Fitting a nanobody to a Myb-like domain

A helical protein surface that mixes oily and charged side chains poses a chemical problem. A binder has to cover the nonpolar parts without stranding charges away from water, and its side chains have to fit the space available. Here the surface belongs to a Myb-like domain-containing protein from Asteroideae, and the binder is a nanobody.

Target sequence: MASSSNWTWEQNKAFENSLVAYNNDPDRFQKIAKLLGKTVEDVKLHYQNLVDDVKAIEEGKVPLPNYKGGDAQECNKKK

Starting nanobody: QVQLVESGGGMVQPGGSLRLSCAASGFTFDFFPMSWVRRAPGKGPEWVSVITPFGAITSYADSVEGRFTISRDNAKNTLYLQMNSLKPEDTALYYCARINYRGRRYIADYWGQGTQVTVSS

This is the structural model for those sequences.
């Protein structure tokens, strides 16, 4: 995801993996913060930013490029 | 060169299941969120589902939630959509899309050719 604060790709990978590992743990943000060397506040903010990014992608309603044909004939085009 | 190739479409009866695959090449797959988008005859495109780069967060359109499951295997550079309890309304051309952040917004910057799913009696 592109919108996070000062999180590196490696840190985000570890964060996402930790979300899966602790998905039913009521103390998950505290545990993730300790594991990654971040504050609990940073972890909560990063989580919310990822959730917000997913919502923005869904709500963006980016149309397929109709001029180029979003059908089988119009694959692999770069914008 | 970025390439996305969808497969797994076909004809099924209502209530059936299909699993779509999207083989990705030419880019670092786990740098990007991925999405499925569909276009039914006579309708505009519809976002079906989104998955974060490492799969921790997924989201679904209301019309498919509970029936479809998005997943990815980053070791195989492959995106999947498991479609269960298919309905005639699910008939569409299904596209795999790479999501990028450009111009202060998310866009789908590459799509595949699509794979046709047809659900009819």
């Amino acid at each position: 995801m592109a919108s996070s604060s000062n999180w590196t790709w490696e840190q985000n990978k570890a964060f996402e993996n930790s979300l899966v590992a602790y998905n039913n743990d009521p103390d998950r943000f505290q545990k993730i913060a300790k594991l990654l060397g971040k504050t609990v506040e940073d972890v909560k903010l990063h989580y919310q930013n990822l959730v917000d990014d997913v919502k923005a992608i869904e709500e963006g309603k980016v149309p397929l490029p109709n001029y180029k044909g979003g059908d089988a004939q119009e694959c692999n085009k770069k914008k | 060169q970025v390439q996305l190739v969808e497969s797994g479409g076909g004809m099924v009866q209502p209530g059936g299941s299909l699993r779509l695959s999207c083989a990705a090449s030419g880019f670092t797959f786990d740098f990007f969120p991925m999405s499925w988008v569909r276009r039914a005859p006579g309708k505009g495109p519809e976002w079906v589902s989104v998955i974060t780069p490492f799969g921790a967060i997924t989201s679904y359109a209301d019309s498919v939630e509970g029936r479809f499951t998005i997943s990815r295997d980053n070791a195989k550079n492959t995106l999947y959509l498991q479609m269960n309890s298919l309905k005639p309304e699910d008939t569409a051309l299904y596209y795999c899309a790479r999501i990028n952040y450009r111009g202060r917004r998310y866009i789908a910057d590459y799509w595949g050719q699509g794979t046709q799913v047809t659900v009819s009696s």

All structures and binding changes described here are computed predictions, not experimental observations. Numbering runs sequentially along each chain and follows no antibody scheme. Every edit is made in the nanobody, whose binding loops are CDR1, CDR2 and CDR3. Each mutant is built from and compared with the template, meaning the best design so far, initially the starting nanobody.

Phe31 in CDR1 rests against target Trp9. What does Phe31Trp do to affinity?

Prediction: Nothing meaningful, so the template stays. The larger ring still meets target Trp9, while binder Ser59 loses its packing against target Glu58. Extra aromatic surface seems to add little here.

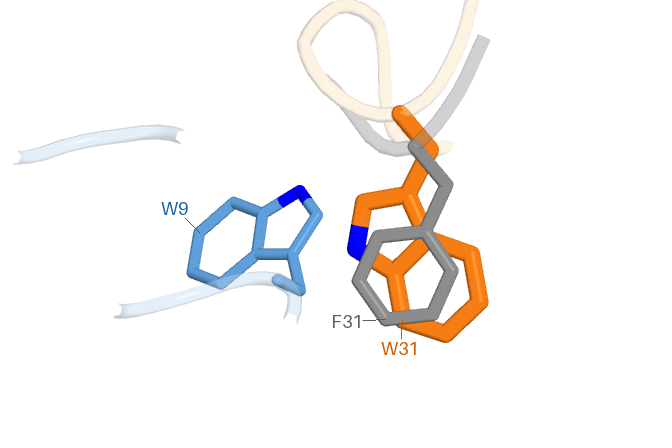
Phe31Trp beside target Trp9, with the old side chain gray, the new one orange and the target in blue. In every panel, a dashed line is a polar contact in that particular model; the text goes by what most predictions agree on, which may be fewer bonds.

Binder Asp30 also lies against target Trp9 and shares a backbone hydrogen bond with it. Would Asp30Ser make the nanobody bind any differently?

Prediction: No, essentially no differently, and the edit is not kept. The mutant cannot be placed reliably on the target, so its contacts offer no explanation.

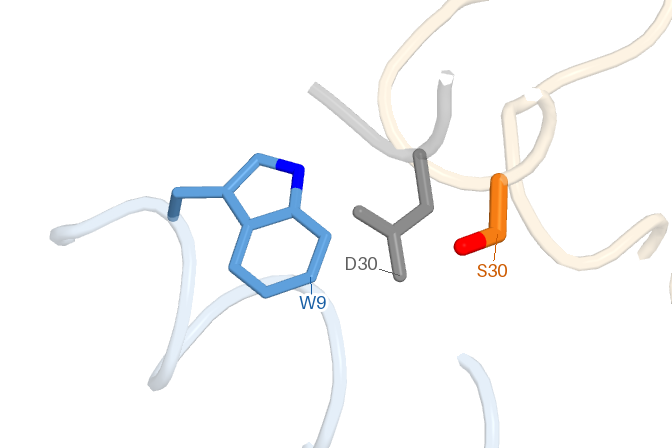
Asp30Ser beside target Trp9.

Ala56 in CDR2 nestles against target Glu16 and Leu19, with a backbone hydrogen bond to that glutamate. Does Ala56Phe favor binding or disfavor it?

Prediction: Disfavors it, and Ala56 stays. No dependable arrangement of the complex emerges. A phenyl ring may be too bulky where the loop backbone comes so close to the target.

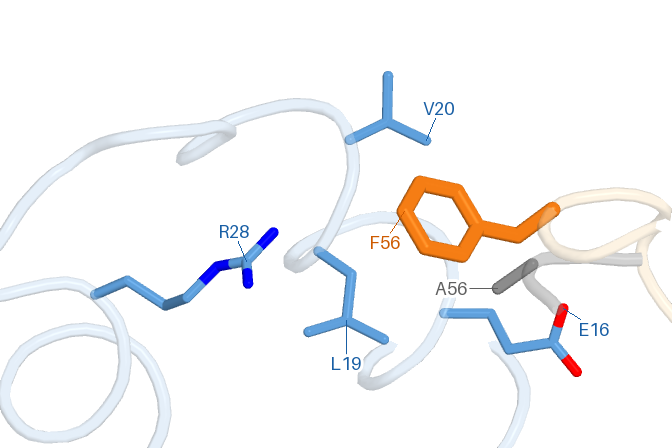
Ala56Phe with target Glu16, Leu19, Val20 and Arg28.

Phe54 in CDR2 lies across target Trp9, Asn12, Lys13 and Glu16, and also makes a backbone hydrogen bond to the glutamate. Does Phe54Met make a weaker binder?

Prediction: Not weaker, just about equivalent, and Phe54 is retained. Flexible methionine might partly stand in for the ring, but its placement is too uncertain to tell.

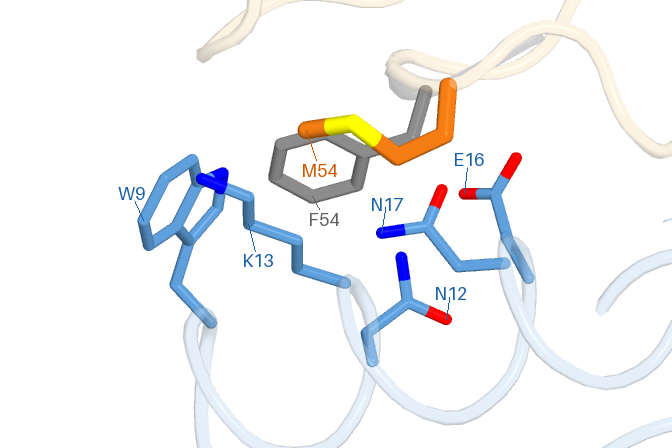
Phe54Met with target Trp9, Asn12, Lys13 and Glu16.

Tyr106 in CDR3 touches target Asp53, Ala56 and Ile57 and hydrogen-bonds to the aspartate. What does Tyr106Trp do to affinity?

Prediction: Raises it, and this mutant becomes the template. Trp106 gives up the hydrogen bond and the contact with target Ala56, but covers target Leu50 and Val54 as well as Asp53 and Ile57. The broader indole probably buries more of this helix's nonpolar face.

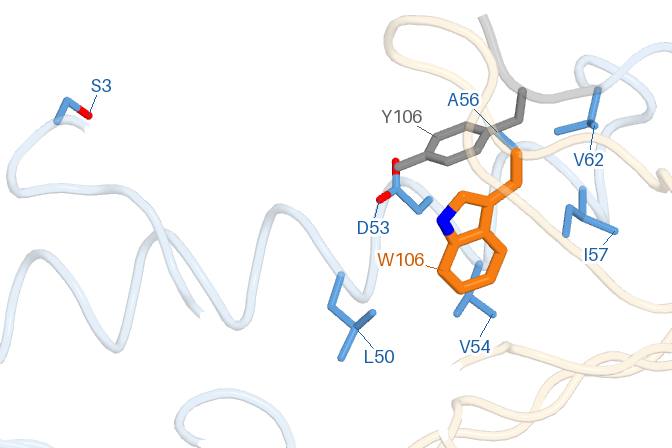
Tyr106Trp with target Leu50, Asp53, Val54, Ala56 and Ile57.

Ala108 in CDR3 only grazes target Pro65. Would Ala108Pro change how well the nanobody binds?

Prediction: No, not appreciably, and the template stands. The new proline settles against target Pro65, but binder Ile99 loses contact with target Ile57. The gain and loss may cancel.

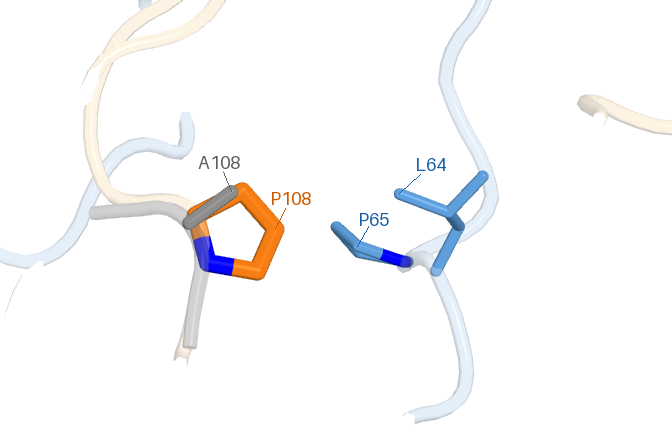
Ala108Pro with target Leu64 and Pro65.

Tyr110 in CDR3 has no lasting contact with the target. Does Tyr110Trp help binding or hinder it?

Prediction: Neither, it seems, so Tyr110 remains. The tryptophan finds no regular partner either. Nanobody framework residues Arg39 and Tyr95 now reach target Tyr67, without evident benefit.

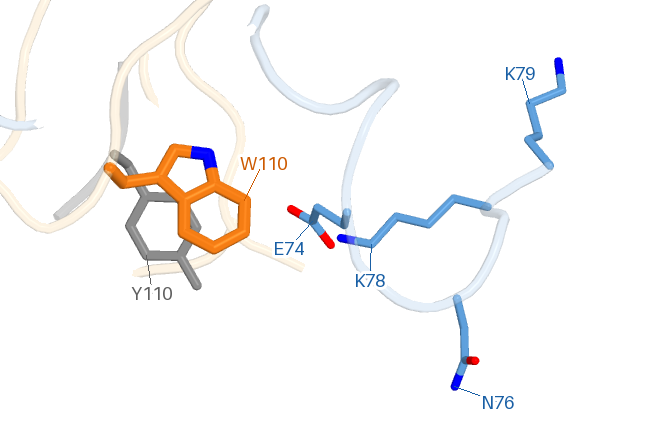
Tyr110Trp with target Glu74, Asn76, Lys78 and Lys79.

Binder Phe31 touches target Trp9, and binder Phe54 covers the patch from that tryptophan to target Glu16. In CDR2, Pro53 brushes the glutamate, while Thr52 hydrogen-bonds to it and touches target Leu50. Does Phe31Tyr/Thr52Val/Pro53Ala/Phe54Ile weaken binding?

Prediction: Yes, it gives a weaker binder, and none of the edits is kept. The geometry is unresolved. Valine lacks threonine's hydroxyl and isoleucine lacks phenylalanine's flat ring, so either could matter, but no edit can be singled out.

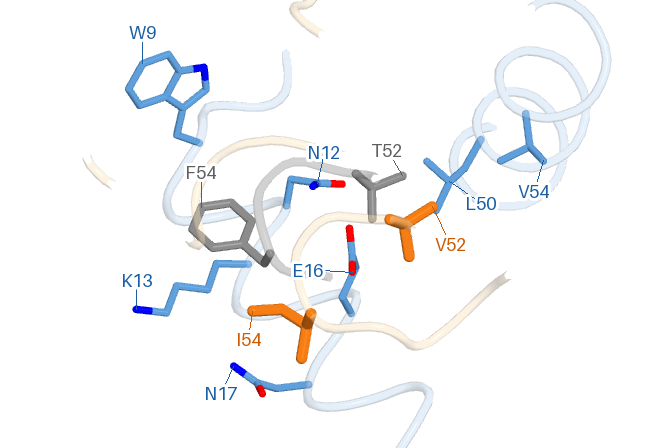
Phe54Ile and Thr52Val with target Trp9, Asn12, Lys13, Glu16 and Leu50.

Binder Thr52 spans target Glu16 and Leu50. What does Thr52Tyr do to affinity?

Prediction: Lowers it, so threonine stays. The new contacts cannot be assigned with confidence. Tyrosine also has a hydroxyl, but carries it much farther from the backbone, on a ring that may crowd the site.

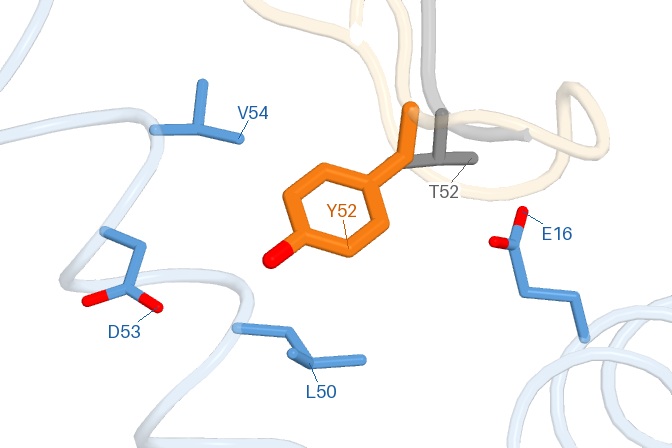
Thr52Tyr with target Glu16, Leu50, Asp53 and Val54.

In the template, Pro33 of CDR1 makes no consistent contact with the target. Would Pro33Phe make the nanobody bind any differently?

Prediction: Yes, more strongly, and Phe33 joins Trp106 in the template. The ring meets target Asp53, Val54 and Ile57, and the nanobody shifts. Binder Val50 gains target Glu58, and binder Ile57 gains target Leu19 and Val51. Meanwhile binder Thr52 leaves target Leu50, and binder Ser59 loses its hydrogen bond to target Glu58. Putting an idle position to work against the helix plausibly outweighs those losses.

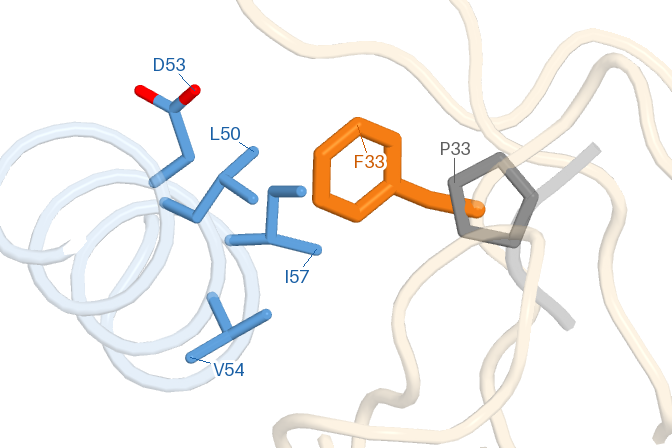
Pro33Phe with target Leu50, Asp53, Val54 and Ile57.

Ile99 in CDR3 leans on target Ile57. Does Ile99Glu favor binding or disfavor it?

Prediction: Strongly disfavors it, and the template is unchanged. No trustworthy binding position emerges. In this template, the edit may leave a poorly compensated charge beside a nonpolar side chain.

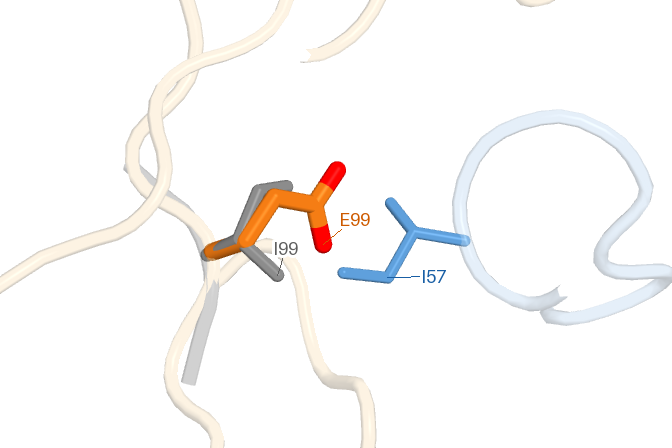
Ile99Glu beside target Ile57, with the mutant laid onto the template's pose.

Binder Phe54 still covers target Trp9, Asn12, Lys13 and Glu16. Is the Phe54Arg mutant a weaker binder?

Prediction: Yes, weaker, and it is set aside. The nanobody sits in a different orientation, with Arg54 against target Val54 and Glu58 and a backbone hydrogen bond to the latter. Arginine may suit the original patch poorly, despite the glutamate there.

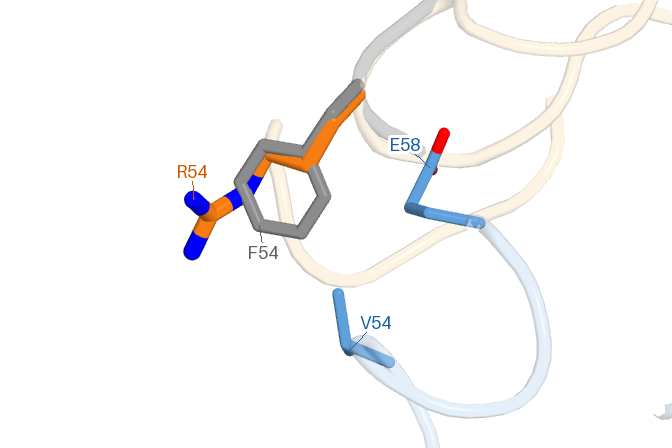
Phe54Arg with target Val54 and Glu58, with the template laid onto the mutant's pose.

Phe54Leu replaces the same ring, on the patch between target Trp9 and Glu16, with a branched hydrocarbon. What does it do to affinity?

Prediction: Lowers it sharply, so Phe54 stays. The mutant has no well-defined placement. Being nonpolar is apparently not enough, and shape may matter, since unbranched methionine is tolerated, albeit in an earlier template.

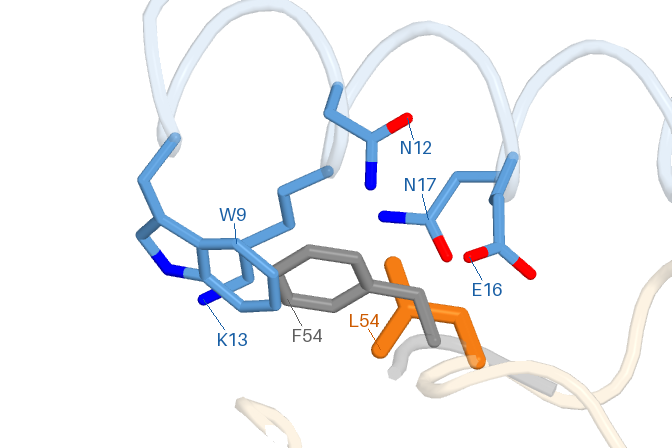
Phe54Leu with target Trp9, Asn12, Lys13 and Glu16.

The binder's own Ile57, in CDR2, contacts target Leu19, Tyr47, Leu50, Val51 and Val54. Would Ile57Leu alter binding?

Prediction: Yes, it strengthens binding, and Leu57 enters the template. Of those target residues, it keeps only Leu50, Val51 and Val54. As the nanobody shifts, its Phe33 and Thr52 gain target Leu50, while its Phe33 and Val50 lose target Val54. Binder Asp30 now hydrogen-bonds to target Trp9 by side chain instead of backbone. Moving the branch one carbon outward may seat the loops better, though the contacts alone do not settle this.

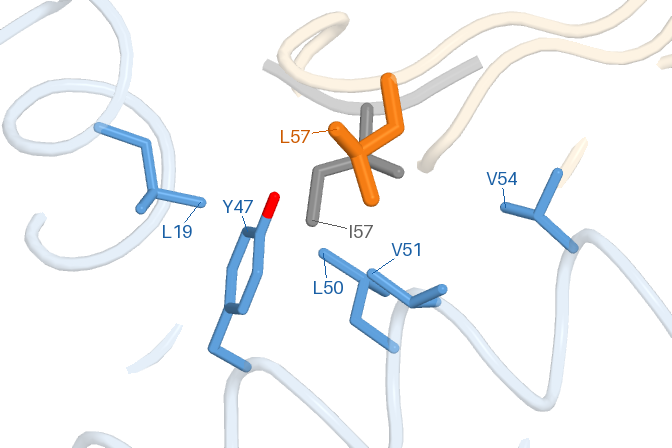
Ile57Leu with target Leu19, Tyr47, Leu50, Val51 and Val54.

Binder Val50 touches target Ile57, binder Leu57 sits on target Leu50, Val51 and Val54, and binder Trp106 now meets target Asp53, Ala56 and Ile57. Binder Tyr110 remains unengaged. Does Val50Ile/Leu57Glu/Trp106Tyr/Tyr110Leu help binding or hinder it?

Prediction: Hinders it greatly, and the template stands. The complex is too uncertain to describe. A charge facing a nonpolar patch and the reversal of Tyr106Trp are both plausible causes, but their effects cannot be separated.

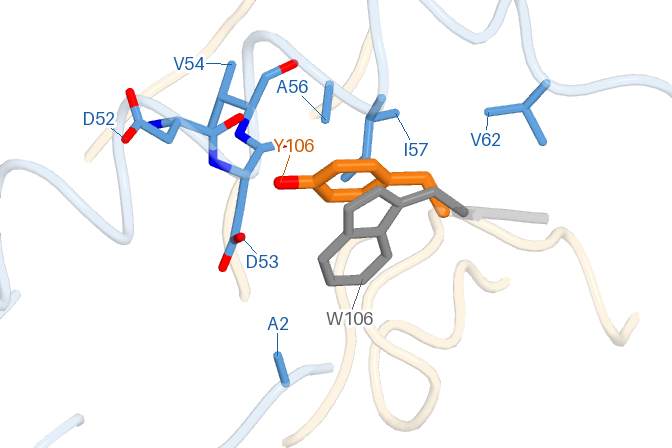
Trp106Tyr with target Asp53, Val54, Ala56 and Ile57, with the mutant laid onto the template's pose.

Pro53 in CDR2 just brushes target Glu16. Does Pro53Lys make a weaker binder?

Prediction: Not weaker, just comparable, and the template keeps proline. Lysine likewise only skims the glutamate and forms no salt bridge. Opposite charges can be neighbors without pairing.

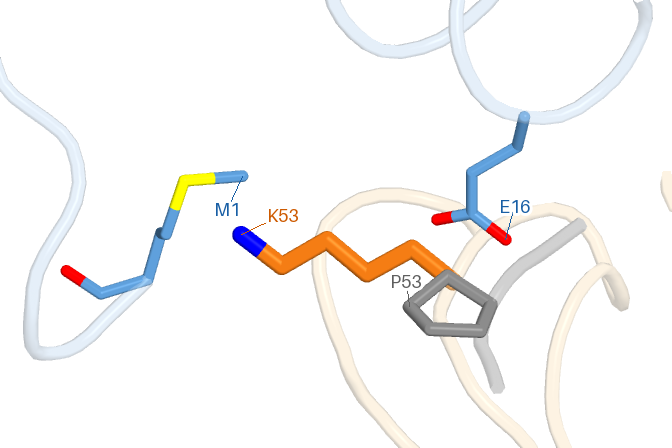
Pro53Lys with target Met1 and Glu16.

Binder Phe31 contacts target Trp9, and binder Leu57 contacts target Leu50, Val51 and Val54. Binder Phe32 and Tyr110 have no regular target partners. What does Phe31Leu/Phe32Tyr/Leu57Ala/Tyr110Phe do to affinity?

Prediction: Lowers it greatly, and the edits are dropped. The nanobody shifts, with its Leu31 still on target Trp9 and its Tyr32 and Phe110 uninvolved. Binder Ala57 scarcely reaches target Glu16 and Val54. Lost leucine packing is a likely contributor, though that edit is not tested alone.

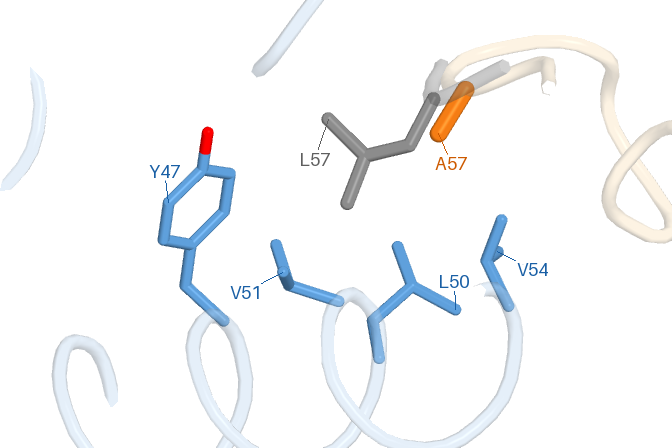
Leu57Ala with target Tyr47, Leu50, Val51 and Val54.

In CDR1, Asp30 hydrogen-bonds to target Trp9 and Ser35 grazes target Ile57. Binder Leu57 occupies its nonpolar patch, while Asp109 in CDR3 has no stable target contact. Would Asp30Phe/Ser35Val/Leu57Val/Asp109Trp bind any differently from the template?

Prediction: Yes, far more weakly, and it is not kept. Binder Phe30 touches target Trp9 without the hydrogen bond, binder Val35 stays marginal, and binder Val57 misses target Val51. In the shifted complex, binder Trp109 reaches target Val62 and Pro63, and binder Ser59 meets target Glu58. Target Asp53 gains a contact with binder Tyr101 and a salt bridge with binder Arg104. These additions apparently fail to offset the losses, and no single edit can be blamed.

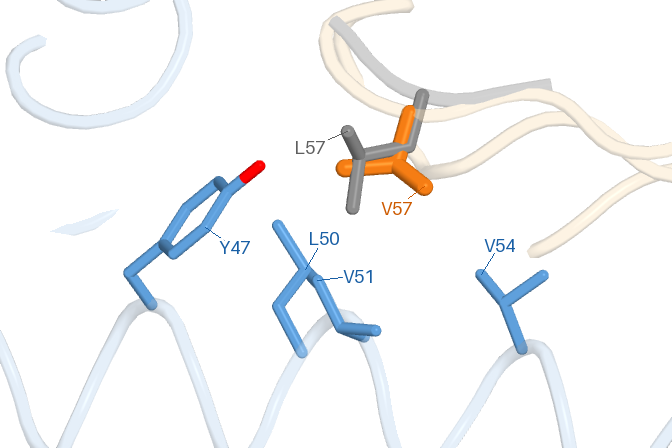
Leu57Val with target Tyr47, Leu50, Val51 and Val54.

Binder Asp30 hydrogen-bonds to target Trp9, and binder Pro53 skims target Glu16. Binder Ala56 lies against target Glu16 and Leu19, and binder Ile99 against target Ile57 and Val62. Does Asp30Ser/Pro53Lys/Ala56Gly/Ile99Glu favor binding or disfavor it?

Prediction: Favors it, and all four edits enter the template. Binder Ser30 preserves the contact and hydrogen bond with target Trp9, and binder Lys53 remains peripheral. Binder Gly56 gives up alanine's packing but keeps the backbone hydrogen bond to target Glu16. Binder Glu99 touches target Ile57 and forms a salt bridge with target Lys61. The nanobody shifts, and its framework Pro45 and Trp111 leave target Leu64 and Pro65, respectively.

Ile99Glu alone is predicted to be very damaging in an earlier template that lacks Leu57, while Asp30Ser and Pro53Lys each make little difference alone. Perhaps the flexible glycine or the intervening leucine edit lets the nanobody sit where its glutamate finds a countercharge. The credit belongs to the combination.

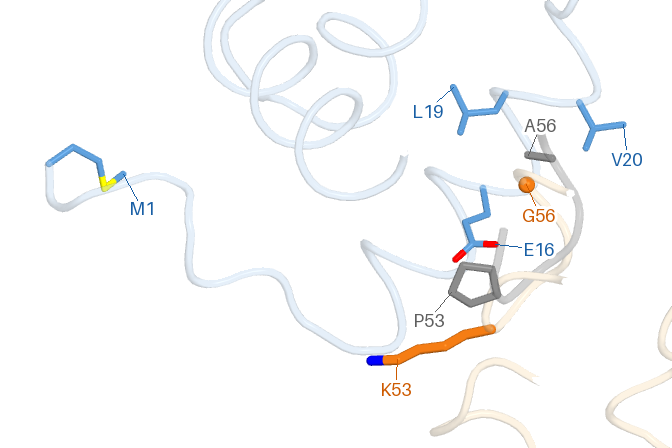
Ala56Gly and Pro53Lys with target Met1, Glu16, Leu19 and Val20.

The best design overall carries Asp30Ser/Pro33Phe/Pro53Lys/Ala56Gly/Ile57Leu/Ile99Glu/Tyr106Trp. It is predicted to bind far better than the starting nanobody, and its interface is modelled with confidence.

Final nanobody: QVQLVESGGGMVQPGGSLRLSCAASGFTFSFFFMSWVRRAPGKGPEWVSVITKFGGLTSYADSVEGRFTISRDNAKNTLYLQMNSLKPEDTALYYCARENYRGRRWIADYWGQGTQVTVSS

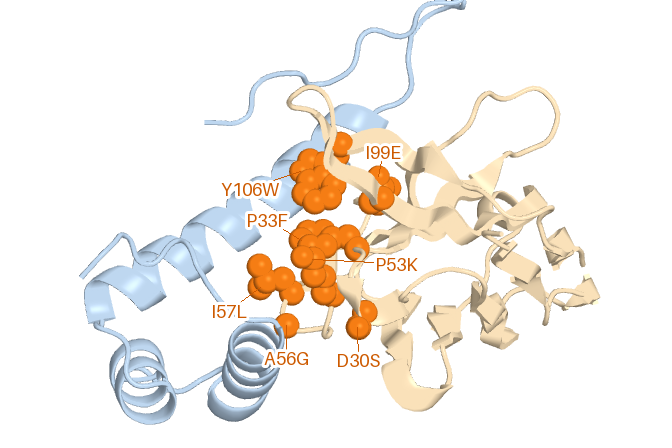
The whole final complex, with the target pale blue, the binder pale orange and the side chains that differ from the start as orange spheres.

What does this target want from a binder? The predictions favor well-fitted nonpolar cover for the target helix bearing Leu50, Val51, Val54 and Ile57. Binder Phe33, Leu57 and Trp106 supply it, each supported by a single edit, with binder Val50 alongside. Combinations that shorten binder Leu57 or give it a charge all fare much worse, although other edits accompany those changes.

Around target Trp9 and Glu16, the predictions favor phenylalanine at binder position 54, a compact hydrogen-bonding threonine at 52 and a small residue at 56, with the backbone of 54 to 56 close enough to bond to the glutamate. Target Trp9 is also met by an aromatic ring at binder position 31 and a small polar residue at 30. The binder substitutions to avoid are bulky rings at 52 or 56, and leucine or arginine at 54.

At the charged edge of the site, binder Trp47 rests on target Glu58 and Lys61, and binder Ser59 hydrogen-bonds to that glutamate. The predictions support glutamate at binder position 99 only in a setting where it pairs with target Lys61, and otherwise favor keeping isoleucine.